# Mutating a minibinder against a Nonomuraea anti-sigma factor antagonist

The target was an anti-sigma factor antagonist from Nonomuraea, or possibly one domain of it.

Target sequence: MERAGARRAGFSWTGGRHDGVTVVALAGELDIATAGALRQAVTDALSGAPDEPPLLVIDMLAVDFCDSTGLSVLVSTINGAAGAGGRAVLSGIGPRMARLLRVTGLDKRFQTYDTVDDAVQALRTP

Starting binder: SIEEEIKRIWAIIAKVLDKFIEKIEAGEEDDEEVRRLARILRILLEIFFYLLDKAERERRRRQ

Predicted structure:
């Protein structure tokens, strides 16, 4: 099932399911102005399978900017999925974001993949 | 409480992280300040995740 989120200034999303994995594709900026919309997008995307442990891919290929507020929501999402017995991972991380994660050590906490397909395959493997 | 400590440390992390991002966006990647901010962030994030993991373990024990 595929869903499109409400457009907000500088942020949009689409969601779908791929073989039991929920994929949320983000676009635009992840910051204090869009953090609420991002949280709601994750909540809405997962509402289609409430009885299953959440398996979630957050695709960031179209994300132009992410500050500490955006990262906070990503941390909360990953931690919340783990707490619910599932997993959340990232895909489509650009070179700048990849460097940011590596230099700060966040890459040890954020599981990342080049493509959505790679991420989906990883989540389907126990 | 441990939840209050987690919120306090993230408030510090957020300020340092936003300053770090600002410098990277400005192309100042070779600046000594950027290297200092990165080292600070590594330490703060290790503490943050330690506290998150600890809070989760304590929640499970009480259930």
């Amino acid at each position: 099932m595929e869903r499109a989120g409400a457009r907000r200034a500088g942020f949009s999303w689409t969601g779908g399911r791929h073989d039991g994995v929920t994929v949320v594709a983000l676009a635009g900026e992840l910051d204090i102005a869009t953090a609420g919309a991002l949280r709601q997008a994750v909540t809405d995307a997962l509402s289609g399978a409430p009885d299953e442990p959440p398996l979630l891919v957050i695709d960031m290929l179209a994300v132009d900017f992410c500050d500490s507020t955006g990262l906070s929501v990503l941390v909360s999402t990953i931690n919340g999925a783990a707490g619910a017995g599932g997993r959340a991972v990232l895909s489509g991380i650009g070179p700048r974001m990849a460097r940011l994660l590596r230099v700060t050590g966040l890459d040890k906490r954020f599981q990342t993949y080049d493509t959505v397909d790679d991420a989906v395959q990883a989540l389907r493997t126990p | 409480s441990i939840e209050e400590e987690i919120k306090r440390i993230w408030a510090i992390i957020a300020k340092v992280l936003d300053k770090f991002i600002e410098k990277i966006e400005a192309g100042e990647e070779d600046d000594e300040e950027v290297r200092r901010l990165a080292r600070i962030l590594r330490i703060l994030l290790e503490i943050f995740f330690y506290l998150l993991d600890k809070a989760e373990r304590e929640r499970r024990r009480r259930q």

All structures and binding effects described here came from computation rather than experiment.

## Round 1: D to L at position 18

Changing D to L at position 18 gave a far poorer predicted binder than the starting design. On the binder's first helix, D18 had hydrogen-bonded to target S68, including its backbone, despite the like charge of target D67 nearby. Leucine's side chain cannot make such bonds, which may explain why no reliable pose emerged.

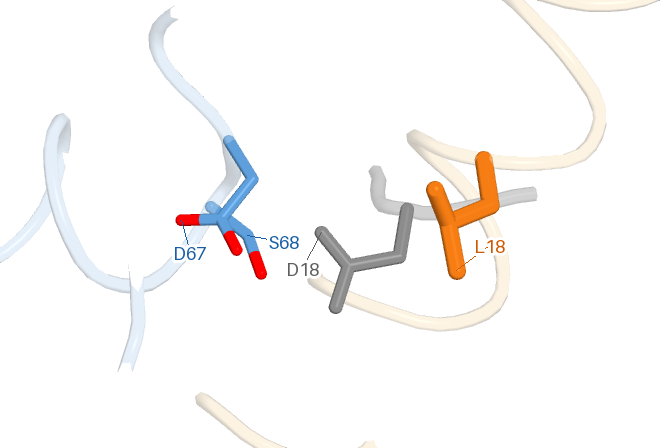
D to L at position 18 beside target D67 and S68, with the old side chain gray, the new orange and target residues blue. Dashes in these pictures mark polar contacts in a single prediction; only those that persist from model to model count as bonds in the text.

## Round 2: L to T at position 17, F to W at position 49

Together, L to T at position 17 and F to W at position 49 came out far behind in the prediction. Binder L17 had rested against target S68 and L71, and F49, on the second helix, against target V75, L106 and R109. The variant's placement was uncertain; lost hydrophobic surface or an oversized ring could have been responsible.

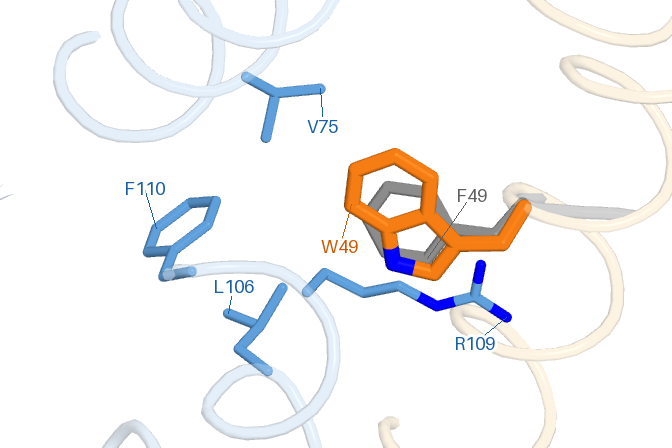
F to W at position 49, overlaid on the earlier pose, with target V75, L106, R109 and F110.

## Round 3: E to Q at position 29, A to M at position 38

Pairing E to Q at position 29 with A to M at position 38 made a much poorer predicted binder, without a settled pose. Glutamine removed the charge by which the binder's loop had formed a salt bridge to target R99. Methionine may also have crowded target V103, where the small alanine had fitted.

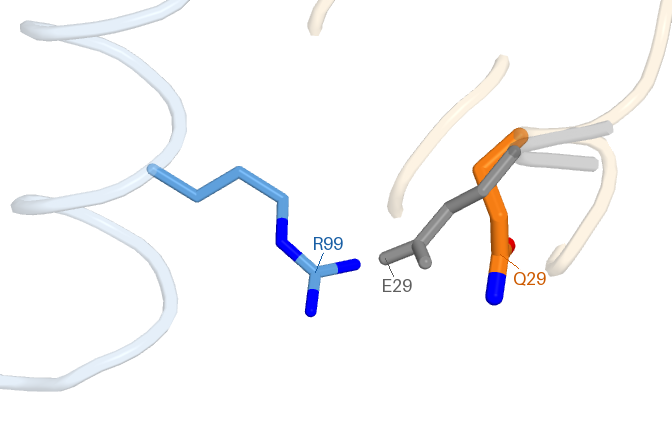
E to Q at position 29, overlaid on the earlier pose, with target R99.

## Round 4: D to Y at position 18, E to R at position 25

With D to Y at position 18 and E to R at position 25, the design fell far behind in the prediction and could not be placed reliably. Tyrosine probably disrupted the bonds to target S68, while arginine put a positive charge where E25 had paired with target R96. Either could have sufficed.

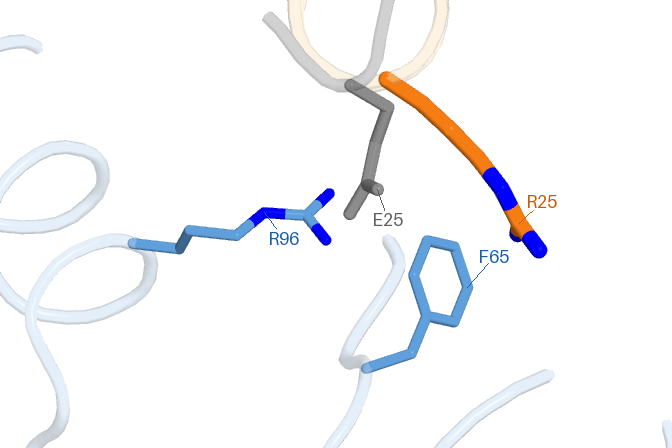
E to R at position 25 near target F65 and R96.

## Round 5: A to Q at position 38, L to G at position 52

The mutations A to Q at position 38 and L to G at position 52 produced a poorer predicted binder of uncertain orientation. Glutamine brought polar bulk to the contact with target V103. Binder L52 had only grazed target V75 and N79, but glycine could have loosened the second helix.

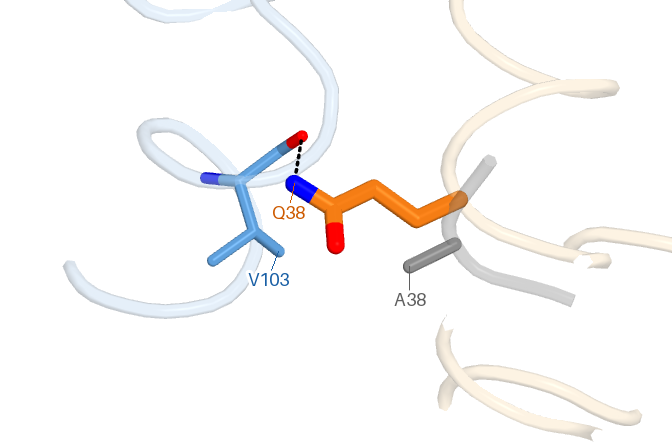
A to Q at position 38 beside target V103.

## Round 6: R to K at position 42

Switching R to K at position 42 put the design behind in the prediction, with no dependable pose. Binder R42 had lain against target T104 and hydrogen-bonded to the target backbone at R102 and V103. Lysine kept the charge, suggesting that arginine's branched arrangement of hydrogen-bond donors mattered.

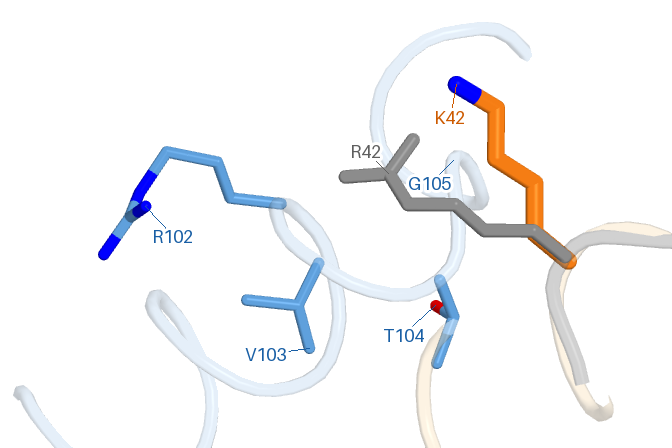
R to K at position 42 with target R102 through G105.

## Round 7: R to D at position 42

A far poorer predicted binder resulted from R to D at position 42, and its placement was unresolved. Short and negative, aspartate presumably could neither reach the target's backbone carbonyls nor donate the hydrogen bonds arginine had supplied.

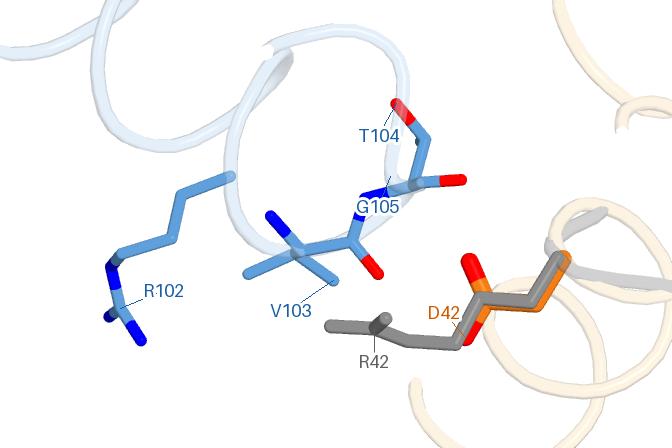
R to D at position 42, overlaid on the earlier pose, with target R102 through G105.

## Round 8: E to A at position 22, E to D at position 25

The combination of E to A at position 22 and E to D at position 25 came out behind in the prediction. Binder E22 had no lasting target contact, whereas E25 had reached target R96. Aspartate is shorter and less suited to helices, but without a trustworthy pose the cause stayed open.

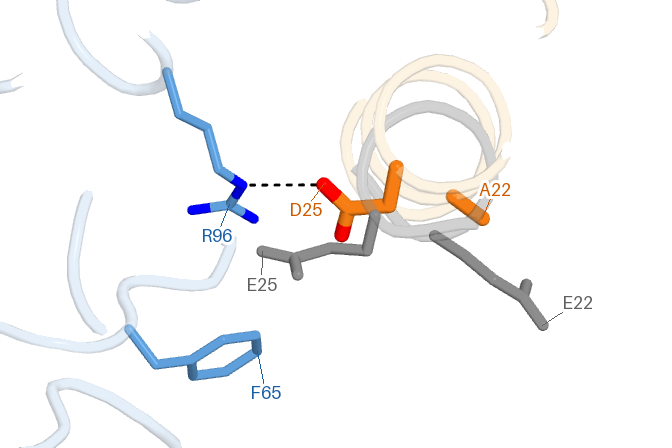
E to A at position 22 and E to D at position 25, with target F65 and R96.

## Round 9: E to P at position 22, L to V at position 41

Together, E to P at position 22 and L to V at position 41 came out ahead in the prediction, and this design became the current lead. Binder P22 made no lasting contact either, and V41 touched target T104 as leucine had. Binder I24 shifted from target R96 to R99, and binder E25 lost its salt bridge to R96. These contacts did not explain the gain, and neither mutation could be credited alone.

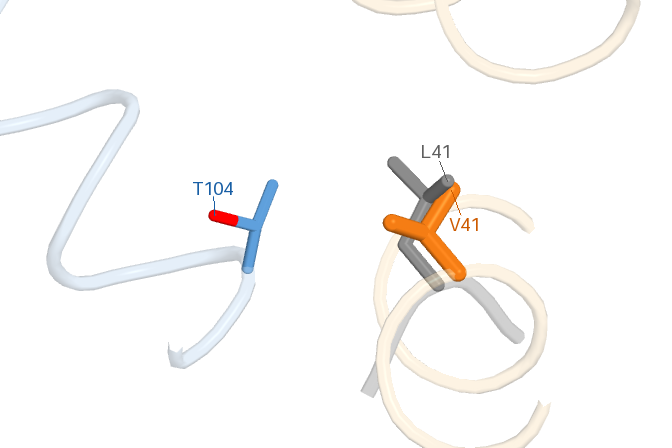
L to V at position 41 beside target T104.

## Round 10: D to T at position 18

Against the current lead, D to T at position 18 gave a much poorer predicted binder, with no clear pose. Threonine is polar, but its hydroxyl apparently could not replace the carboxylate's hydrogen bonds to target S68.

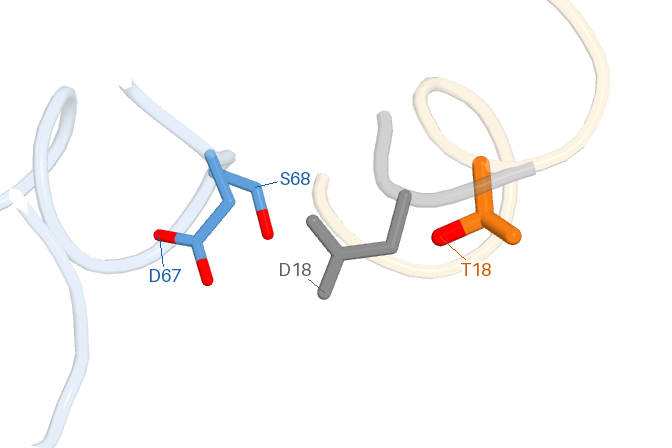
D to T at position 18 beside target D67 and S68.

## Round 11: R to Y at position 42

Mutating R to Y at position 42 left the design far behind in the prediction and its docking uncertain. In the current lead, arginine bonded to the backbone of target V103 and leaned on target T104. A rigid aromatic ring probably could not reproduce that geometry.

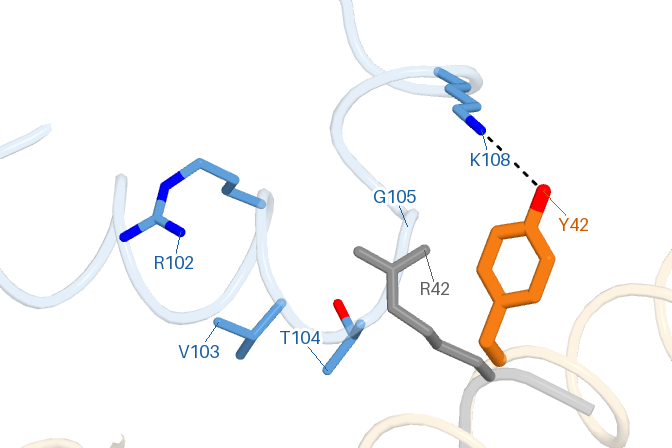
R to Y at position 42 with target R102 through G105 and K108.

## Round 12: F to Y at position 20, L to F at position 45

The design carrying F to Y at position 20 and L to F at position 45 was a far poorer predicted binder, lacking a reliable pose. Binder F20 had nestled against target L100, V103 and T104, and binder L45 against target T104 and L106. This largely hydrophobic patch may have rejected the added hydroxyl, the extra bulk, or both.

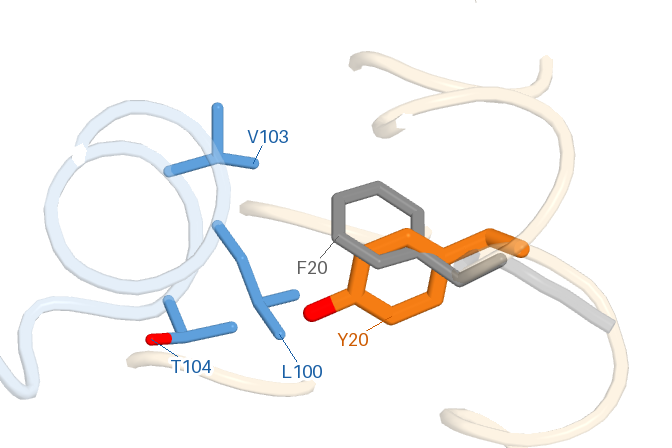
F to Y at position 20 with target L100, V103 and T104.

## Round 13: F to H at position 20

On its own, F to H at position 20 came out far behind in the prediction, with no convincing placement. The smaller, more polar ring was probably a poor substitute for phenylalanine against target L100 and V103.

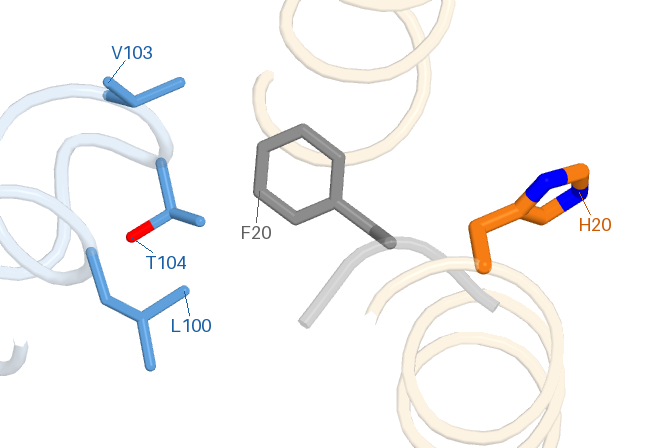
F to H at position 20, overlaid on the earlier pose, with target L100, V103 and T104.

## Round 14: V to L at position 41, E to R at position 46

Combining V to L at position 41 with E to R at position 46 yielded a much poorer predicted binder of uncertain pose. The first restored the original residue facing target T104; the second reversed a charge with no stable target contact. Repulsion from the target's basic residues was conceivable, but the two effects could not be separated.

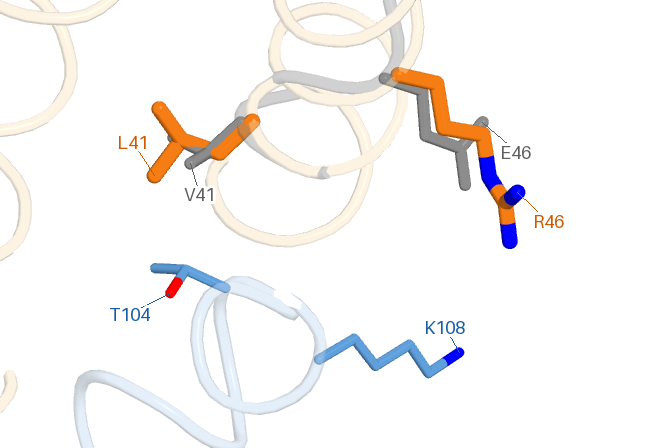
V to L at position 41 and E to R at position 46, overlaid on the earlier pose, with target T104 and K108.

## Round 15: L to A at position 17

The mutation L to A at position 17 came out behind in the prediction. Leucine had pressed against target S68, whereas alanine merely brushed target L100 in a shifted pose. Binder D18 traded its bonds to target S68 for a salt bridge with target R96, and binder W10 left target S72. New packing from the second helix apparently did not compensate, suggesting that leucine helped seat the first.

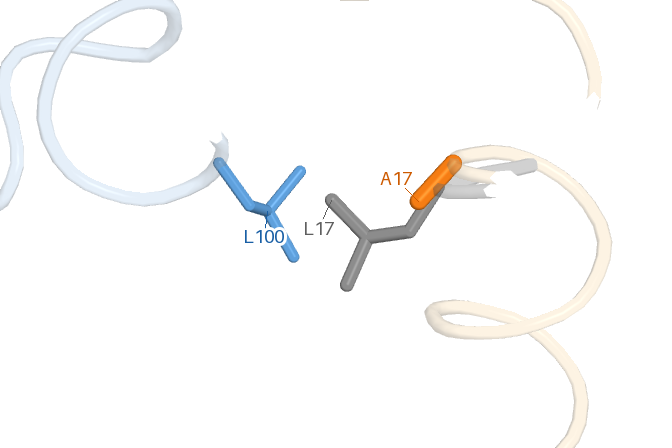
L to A at position 17 near target L100, with the old binder overlaid on the new pose.

## Round 16: E to R at position 29

Changing E to R at position 29 made a far poorer predicted binder that could not be docked with confidence. The loop glutamate had formed a salt bridge with target R99, so the reversal likely turned attraction into repulsion.

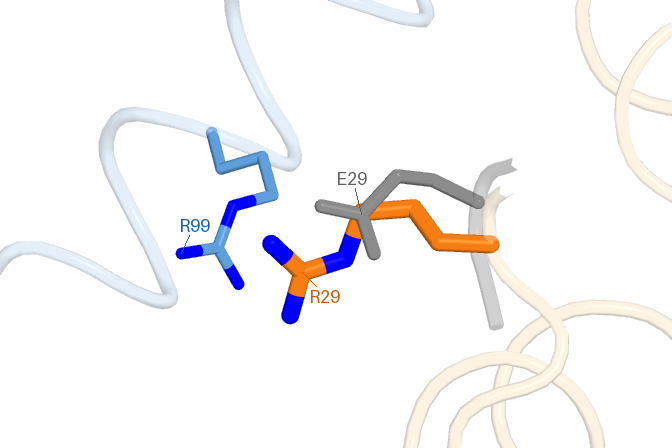
E to R at position 29, overlaid on the earlier pose, with target R99.

## Round 17: R to H at position 42, E to A at position 56

With R to H at position 42 and E to A at position 56, the design came out behind in the prediction. Histidine still touched target T104 but bonded to its backbone instead of that of V103. Alanine lost only a glancing contact with target G83, making position 42 the likelier, though unproven, cause.

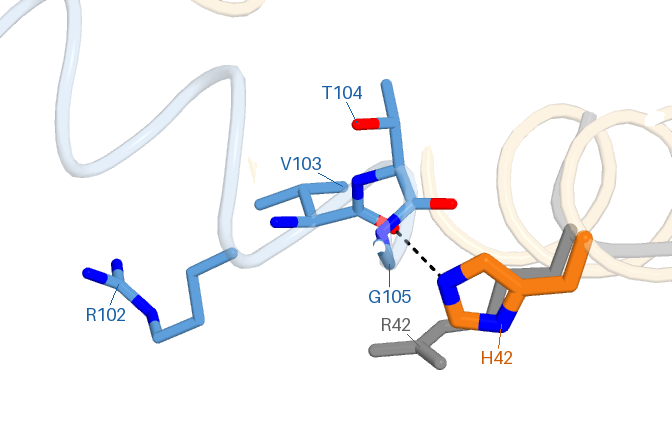
R to H at position 42 with target R102 through G105.

## Round 18: E to K at position 56

Switching E to K at position 56 left the prediction about level, and the mutation was not kept. Glutamate had skimmed target G83, and lysine skimmed target A82 and G83. Charge seemed to matter little at this edge.

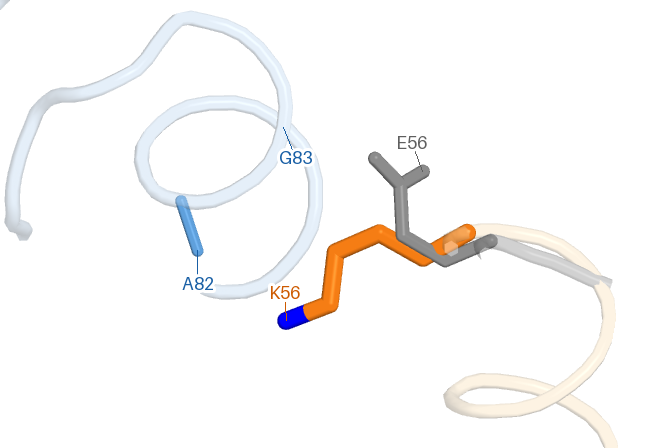
E to K at position 56 near target A82 and G83.

## Round 19: E to F at position 25

Changing E to F at position 25 gave a far better predicted binder, which became the current lead. Glutamate had only grazed target F65. Phenylalanine settled against target D64, F65, C66, R96 and M97, and its backbone hydrogen-bonded to R96. Binder I21 and I24 also gained contacts with target F65 and L100, respectively. Covering this partly hydrophobic patch between a target loop and helix probably outweighed the losses elsewhere, which included the salt bridge from binder E29 to target R99.

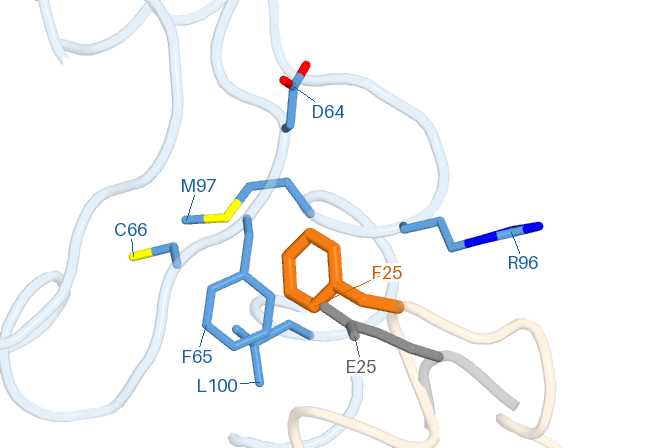
E to F at position 25 with target D64, F65, C66, R96, M97 and L100.

## The final design and what this target wants

The best design carried E to P at position 22, E to F at position 25 and L to V at position 41. It came out far ahead of the start in the prediction, with a confidently modelled interface.

Final binder: SIEEEIKRIWAIIAKVLDKFIPKIFAGEEDDEEVRRLARIVRILLEIFFYLLDKAERERRRRQ

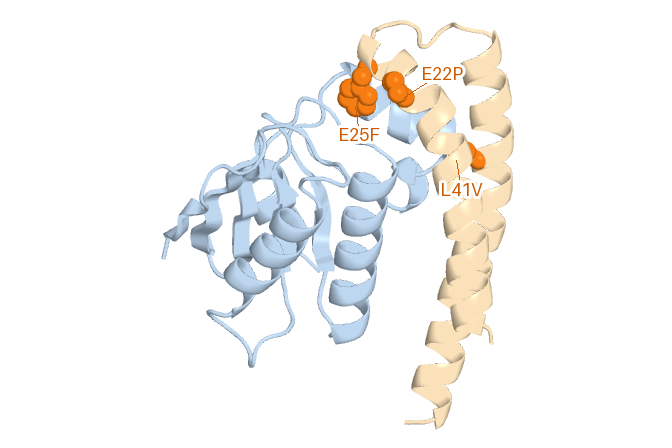
The final complex, with the target pale blue, the binder pale orange and the mutated side chains as orange spheres.

The predictions favored hydrophobic coverage from both binder helices. The clearest gain came from phenylalanine at position 25, against target F65 and M97, and single mutations also supported keeping binder L17 and F20. On the second helix, small A38, aliphatic V41 and L45, and aromatic F49 covered target V103, T104 and L106, although these positions, like P22, were changed only in pairs.

Among the binder's polar residues, the predictions favored aspartate at 18 for target S68, arginine at 42 for the target backbone around V103, and an acidic loop facing target R99, where binder D30 supplied the salt bridge in the final model. They disfavored every replacement tried at 18 or 42, even lysine for arginine, along with a positive charge at 29, a polar ring at 20 and a shortened side chain at 17.